The target is bacterial large ribosomal subunit protein uL6: MSRIGKKPITVPGGVKVNLDPKKHRIDIEGPKGKLSYEYRPEVSVQWDESEKRIVCTIPEAQMKLGQMRAYWGTVRSRIQNMVTGVTDGYEKKLEIIGVGWNAQPQGKTLRLNIGYCHPVDLTPPPLVEFAVNGQLVTVQGPDKQAVGEFAAVIRSKRPPEPYNGKGIKYTDEIIIRKQGKVFGS

The starting design is a 92-residue minibinder: DEYYYYLRPAYYMKKYGKDDLYNRFMELYEKMKNKYKFILARAYWFFRVLGGNAEKAYEQFMFFYKDELSEEDRERFKEMFELMGELERLLQ

Folding the sequences together gives this model.
Amino acid sequence: MSRIGKKPITVPGGVKVNLDPKKHRIDIEGPKGKLSYEYRPEVSVQWDESEKRIVCTIPEAQMKLGQMRAYWGTVRSRIQNMVTGVTDGYEKKLEIIGVGWNAQPQGKTLRLNIGYCHPVDLTPPPLVEFAVNGQLVTVQGPDKQAVGEFAAVIRSKRPPEPYNGKGIKYTDEIIIRKQGKVFGS
Amino acid sequence: DEYYYYLRPAYYMKKYGKDDLYNRFMELYEKMKNKYKFILARAYWFFRVLGGNAEKAYEQFMFFYKDELSEEDRERFKEMFELMGELERLLQ
Repeated sequence: MSRIGKKPITVPGGVKVNLDPKKHRIDIEGPKGKLSYEYRPEVSVQWDESEKRIVCTIPEAQMKLGQMRAYWGTVRSRIQNMVTGVTDGYEKKLEIIGVGWNAQPQGKTLRLNIGYCHPVDLTPPPLVEFAVNGQLVTVQGPDKQAVGEFAAVIRSKRPPEPYNGKGIKYTDEIIIRKQGKVFGS
Repeated sequence: DEYYYYLRPAYYMKKYGKDDLYNRFMELYEKMKNKYKFILARAYWFFRVLGGNAEKAYEQFMFFYKDELSEEDRERFKEMFELMGELERLLQ
């Protein structure tokens, strides 16, 4: 009836799941943080503690409705992202391209020197961190949306210019040293 | 292995038979694990993102966490970064 073929979410050891079905709220806590999500009430979420699995379902009658399938997929995706985020974390990498342009950490503030008469200072939201290595700025944290949003704010300050190629751009790959140094590969 | 998700430097130290590094790293971890919710898990991220440069990683980590750490624990974190750097050198 409501048992449908969407893949269960495997929860690693050391991750704590707190589920309140009446309030449609799930809290997920792992080594890198704690995240909370108030999910769509149309989606049923179950925590199978013995199997260490989170299962998202919708009633079989509602499987015909495109919007209900969309809610179902969104809720399942969001919870999977929370599990991954509190264990592995998320990152976005940005490259600053421009002669004399740079980024510098100033405590918890990221200072961008990107061709304006003044520096641009950006403070990340809670649980979002950054690191600067040369022209590369890496944004990281357990909340995929928060990481993506802060990275987008950074890029928005100087989007790549079509004329001269200057700007702040996402990288499309992770920079990996030869042989995967210290088994980061 | 469960260590991979929660304590990656210790996982690699044990996997590659670096027992002296593992033991010292775990000694530091055990002294701090109850005081610094999440901070311990995030330290490794700075180390990896900054290309295994322990000194640079510690510096930028401290921009975020210096004021949350006692003076004694700042030194413990410094040593934890140094142990991670030594592991990387030994595996080259």

The site is mostly strands and loops, taking in the target's Glu29 to Lys34 and Leu127 to Asn133, with Asp88, Glu91 and the Pro105 to Lys108 stretch nearby. The binder meets it chiefly with helices 4 and 5, helped by its N-terminal end. All structures and binding effects here come from computation, not experiment. Swapped residues are always the binder's, and the partners they touch are the target's.

The first design combines Lys37→Asn, Phe46→Gly and Phe64→Trp. Lys37 grazes the target's Glu29, Phe46 rests on Glu129 and Ala131, and Phe64 lies against Lys108, Glu129 and Phe130. The model suggests that these swaps leave affinity far lower, so the start remains the working design. No reliable pose emerges. Glycine could cost both packing and helix stability, but the three effects cannot be separated.

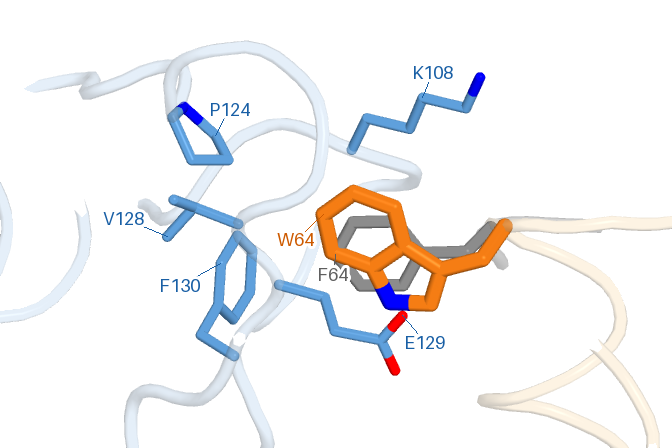
Phe64→Trp near target Lys108, Glu129 and Phe130, with the old side chain gray, the new one orange and target residues blue. In every panel, a dashed line is a polar contact in that particular model; the discussion ignores those that don't recur across predictions.

Glu88→Tyr changes a binder position in helix 6 that has no lasting contact with the target. With it applied, predicted binding is enhanced, and this becomes the working design. The tyrosine finds no steady partner either, so the contacts do not explain the gain.

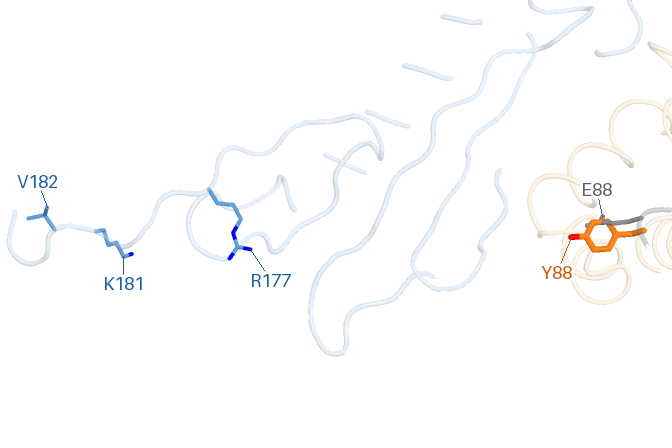
Glu88→Tyr with target Arg177, Lys181 and Val182.

Next comes Phe64→Trp alone, enlarging the helix 5 ring that sits against the target's Lys108, Glu129 and Phe130. The swap is computed to be affinity-reducing and is dropped. The binder shifts, Trp64 meets Trp101, Glu161 and Lys166 instead, and binder Tyr65 loses its packing against Glu129. The indole may be too big for the original niche.

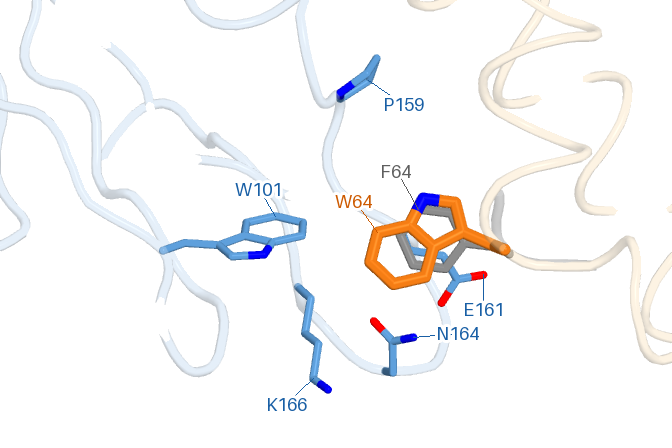
Phe64→Trp near target Trp101, Glu161 and Lys166, with the old binder laid onto the new pose.

Arg42→Glu reverses a charge in helix 4, where the arginine pairs with the target's Glu129 and hydrogen-bonds to the Lys32 backbone. The binder is predicted to become much less sticky, and Arg42 stays. The variant cannot be placed with confidence, probably because an attraction to Glu129 has become a repulsion.

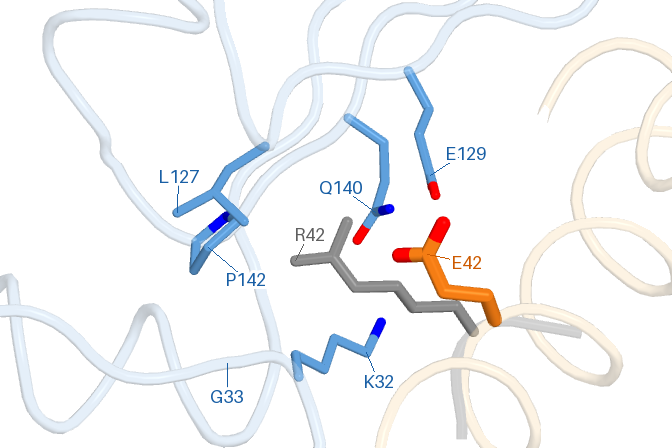
Arg42→Glu laid onto the earlier pose, near target Lys32 and Glu129.

Ala41→Lys and Arg48→Leu come together in helix 4. Ala41 touches the target's Pro31, and Arg48 forms a salt bridge with Glu91. The model puts affinity far below that of the working design. Lys41 presses against the target's Lys32, while Leu48 has no regular partner. Both the charge clash and the missing bridge plausibly contribute.

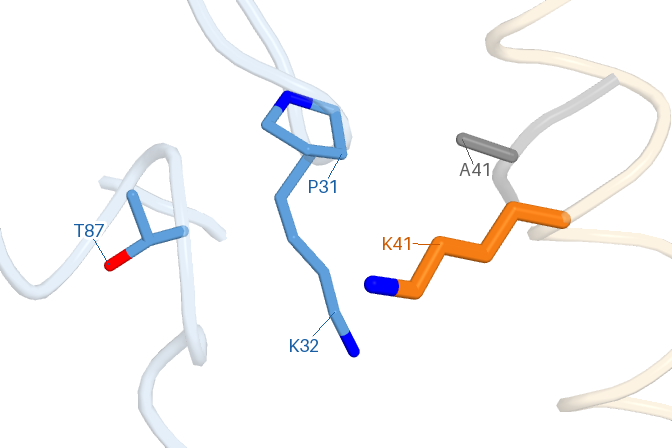
Ala41→Lys beside target Pro31, Lys32 and Thr87.

The next design carries Tyr5→Lys, Lys37→Arg and Phe38→His. Tyr5 lies against the target's Pro12, Pro31 and Thr87, Lys37 pairs with Glu29, and Phe38 covers Glu29 and Gly33. Binding is expected to be greatly reduced, and none is kept. In a shifted pose, Lys5 bridges to Asp88, Arg37 turns to the Gly14 backbone, and His38 hydrogen-bonds to Glu29 and the Gly30 backbone. These polar contacts apparently fail to repay what is given up.

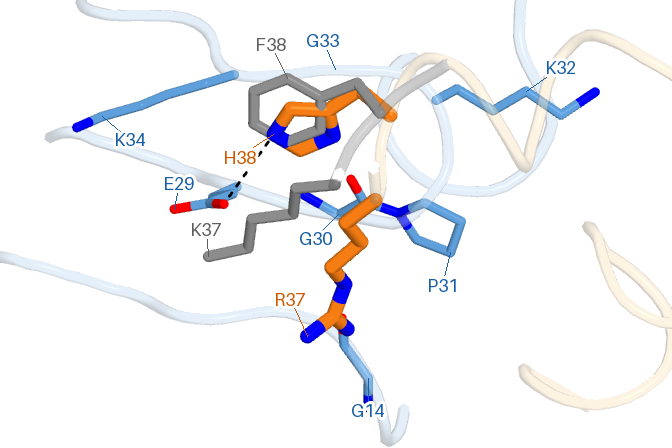
Phe38→His and Lys37→Arg near target Gly14, Glu29, Gly30 and Gly33.

Phe46→Trp and Arg48→Glu alter the ring over the target's Glu129 and Ala131 and the bridge to Glu91. The prediction marks the pair as strongly affinity-reducing, with no dependable pose. Glu48 would likely repel Glu91, and tryptophan may crowd the strand, though neither is tested alone.

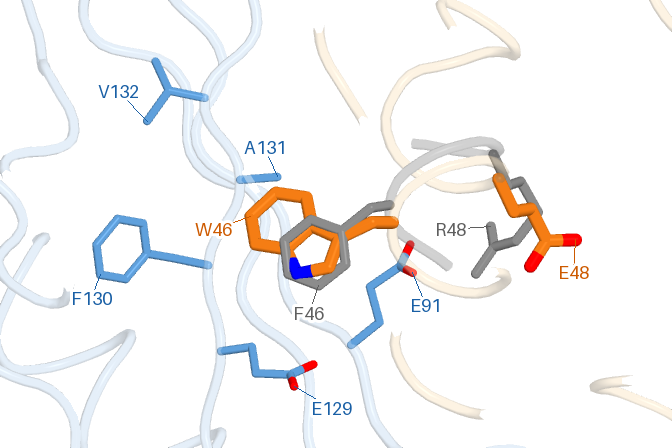
Phe46→Trp and Arg48→Glu laid onto the earlier pose, near target Glu91, Glu129 and Ala131.

Tyr5→Asp and Phe63→Asn replace two aromatics, one against the target's Pro12, Pro31 and Thr87, the other against Pro105 and Gly107. The modelled binder is less sticky, so the working design stands. It docks differently, with Asp5 holding no steady contact and Asn63 just brushing Thr123. An acid near the target's Asp88 may disfavor the original arrangement.

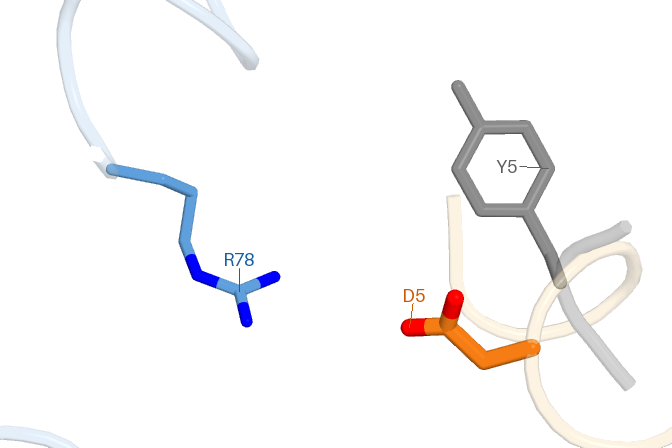
Tyr5→Asp with target Arg78, the old binder laid onto the new pose.

Phe63→Ile changes only the helix 5 contact with the target's Pro105 and Gly107. The model suggests that affinity stays about where it was, and the swap is not adopted. Isoleucine keeps both partners and adds Lys108, so a ring seems unnecessary here.

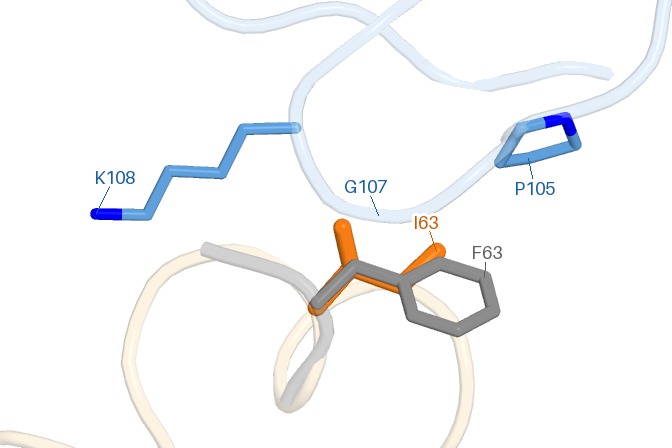
Phe63→Ile beside target Pro105, Gly107 and Lys108.

Phe38→Arg puts a positive charge where a helix 4 ring covers the target's Glu29 and Gly33. With it applied, predicted binding falls sharply, and Phe38 is retained. No trustworthy pose results. Glycine leaves the target's backbone exposed, and a flat hydrophobic ring probably covers it better than a flexible charged chain.

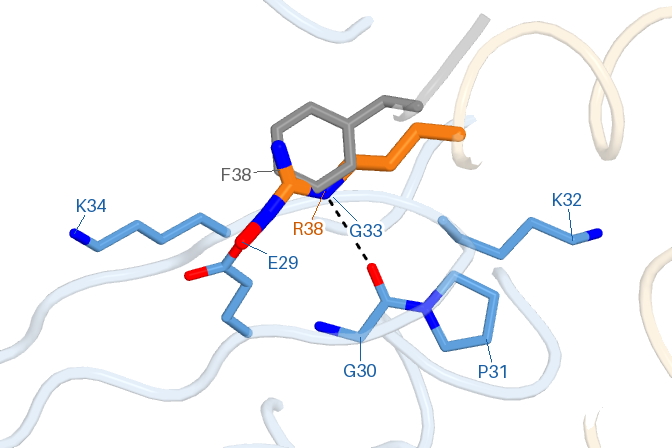
Phe38→Arg with target Glu29 through Lys34.

Tyr5→Arg is paired with Trp45→Phe. Tyr5 touches the target's Pro12, Pro31 and Thr87, while Trp45 hydrogen-bonds to Glu91 and spans Glu129, Phe130, Ala131, Thr138 and Gln140. The pair is computed to be affinity-enhancing and joins Tyr88 in the working design. Arg5 bridges to the target's Asp88, and Phe45 keeps the packing without the hydrogen bond. Binder Arg42 also gains packing against Lys32 and a bond to the Leu127 backbone. The new bridge or a better-seated helix 4 could be responsible.

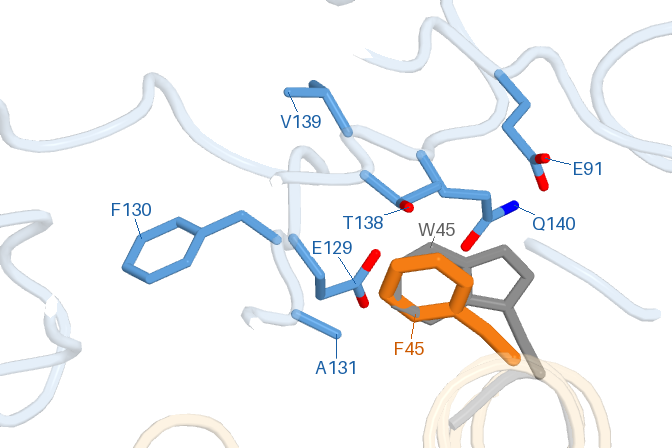
Trp45→Phe among target Glu91, Glu129, Ala131, Thr138 and Gln140.

Asn34→Asp, Leu50→Ile and Phe63→Asn follow. Asn34, in helix 3, has no stable target contact, Leu50 touches Asn133, and Phe63 lies on Pro105 and Gly107. The binder is predicted to be stickier, and all three are carried forward. Ile50 now packs against Ala131, Asn63 keeps only Gly107, and Asp34 remains unengaged. Isoleucine may suit the small hydrophobic Ala131, but the contacts offer no clear explanation.

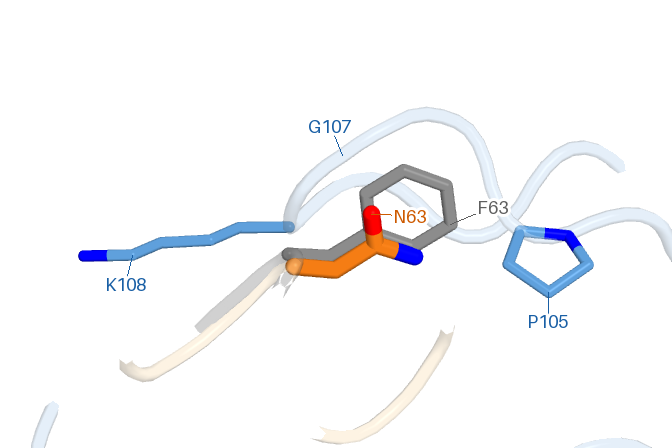
Phe63→Asn beside target Pro105, Gly107 and Lys108.

Phe38→Arg is tried in this new background, where the ring still covers the target's Glu29 and Gly33. The model suggests far lower affinity, and the swap is rejected. Arg38 touches both residues and bridges to Glu29, but binder Lys37 loses its own bridge there and Phe45 comes off Glu129. The arginine seems merely to take over an existing charge pair, at the price of the ring.

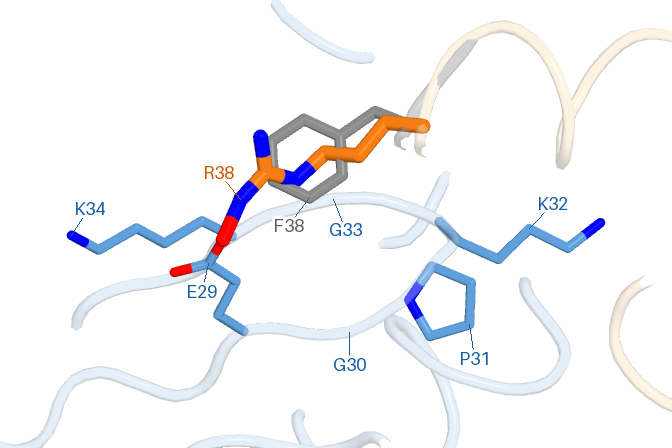
Phe38→Arg near target Glu29 and Gly33.

Phe45→His and Tyr65→Lys both concern the target's Glu129. Phe45 spans it and the neighboring strand surface, and Tyr65 leans on it and hydrogen-bonds to it. With both applied, binding is expected to be much weaker. Lys65 forms a salt bridge with Glu129, but His45 holds only Gln140, by packing and a hydrogen bond. Lost aromatic coverage is a likely cost.

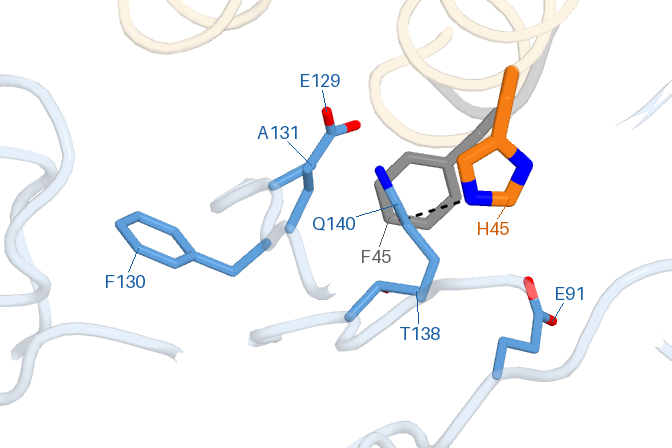
Phe45→His among target Glu129, Ala131, Thr138 and Gln140.

Phe38→Ala and Phe64→Asp replace the ring on the target's Glu29 and Gly33 and the one amid Lys108, Pro124, Glu129 and Phe130. The calculation classes this as severely affinity-reducing. Ala38 no longer holds the target, binder Lys37 loses its bridge, and Asp64 sits close to the acidic Glu129. Lost packing and repulsion probably add up.

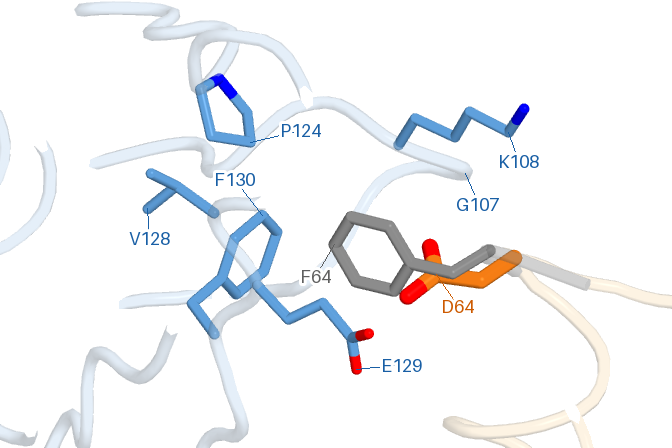
Phe64→Asp near target Lys108, Pro124, Glu129 and Phe130.

Another design has Arg5→Glu, Tyr6→Phe and Phe64→Tyr. Arg5 pairs with the target's Asp88, Tyr6 rests on Pro31 and Thr87, and Phe64 occupies its niche by Phe130. The modelled binder is far less sticky. Glu5 switches to Lys32, Phe6 disengages, and Tyr64 gains a bond to the Phe130 backbone but loses Pro124. A loosened helix 1 may be to blame, although the added hydroxyl cannot be ruled out.

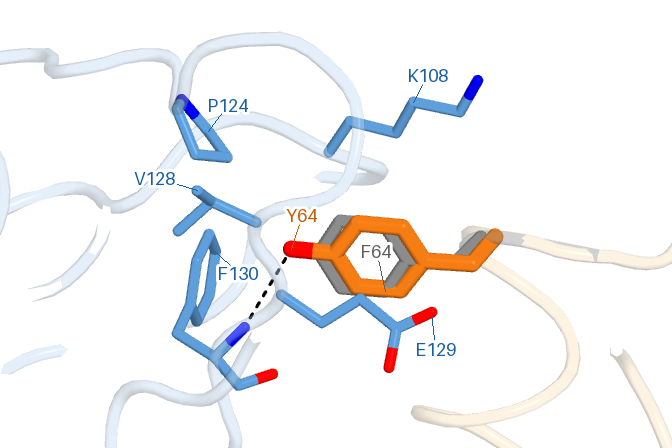
Phe64→Tyr near target Lys108, Pro124, Glu129 and Phe130.

Val49→Tyr comes with Phe64→Ile. Val49 sits on the target's Ala131 and Thr138, its backbone bonded to Asn133, and Phe64 touches Lys108, Pro124, Glu129 and Phe130. The model leaves affinity far below the working design's. Tyr49 reaches Glu91 but leaves Ala131, Ile64 only skims the surface, and binder Arg42 loses its bond to Leu127. Plausibly one position is overfilled and the other underfilled.

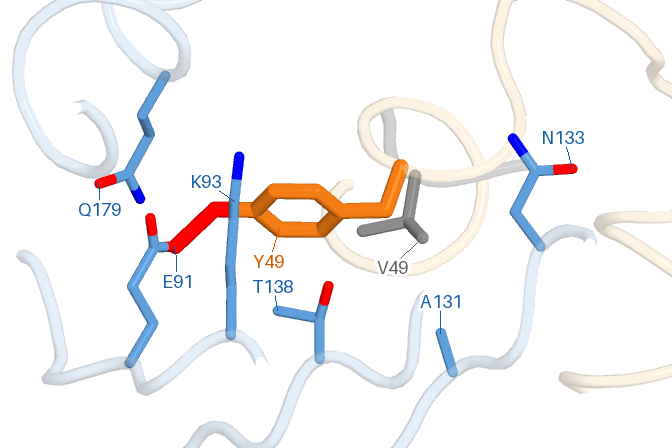
Val49→Tyr among target Glu91, Ala131, Asn133 and Thr138.

Arg42→His is combined with Ile50→Tyr. Arg42 bridges to the target's Glu129 and bonds to the Lys32 and Leu127 backbones, while Ile50 touches Ala131. Predicted binding is greatly reduced, and neither is kept. His42 hydrogen-bonds to Glu129 and the Lys32 backbone, but lacks the salt bridge and the Leu127 bond. Tyr50 spreads from Ala131 to Asn133 and bonds to the Val132 backbone, a link that binder Gln60 loses. The extra packing seemingly cannot offset these losses.

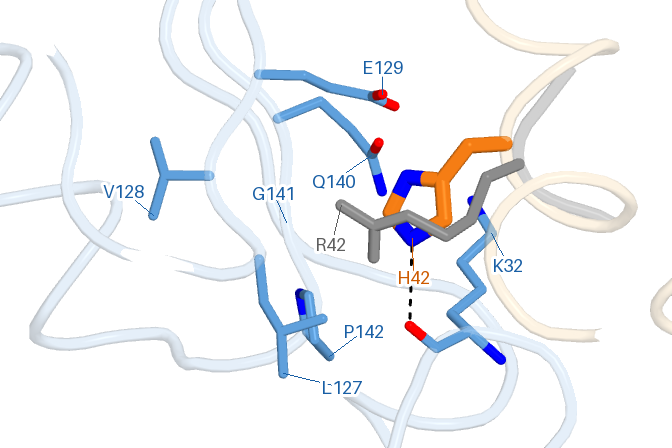
Arg42→His near target Lys32, Leu127 and Glu129.

The best design overall carries Tyr5→Arg, Asn34→Asp, Trp45→Phe, Leu50→Ile, Phe63→Asn and Glu88→Tyr. It is predicted to bind far better than the start, through a confidently modelled interface.

Its sequence is: DEYYRYLRPAYYMKKYGKDDLYNRFMELYEKMKDKYKFILARAYFFFRVIGGNAEKAYEQFMNFYKDELSEEDRERFKEMFELMGELYRLLQ

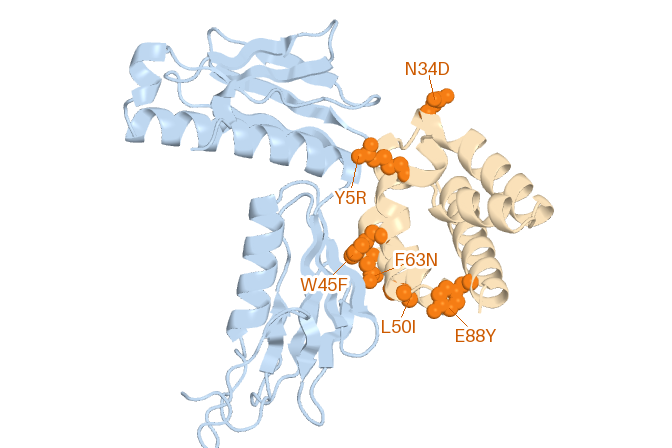
The final complex, with the target pale blue, the binder pale orange and side chains that differ from the start as orange spheres.

Against this target, the predictions favor a core of aromatic rings supported by well-placed positive charges, though much of the evidence comes from combined swaps. On the binder, they favor phenylalanine at 38 over the target's Gly33, at 45 and 46 over the strand from Glu129 to Ala131, and at 64 beside Phe130, with tyrosines at 6 and 65. Arg42 is central, engaging Glu129 and the backbone of two loops, while Arg5, Lys37 and Arg48 meet the target's Asp88, Glu29 and Glu91 respectively. Compact aliphatic side chains suit binder positions 41, 49 and 50. Position 63 is tolerant, and tyrosine at 88 helps for no visible reason. The predictions disfavor acids facing the target's acids, a lysine beside its Lys32, tryptophan at binder position 64, and trading a core ring for a polar side chain, even one that gains a hydrogen bond or salt bridge.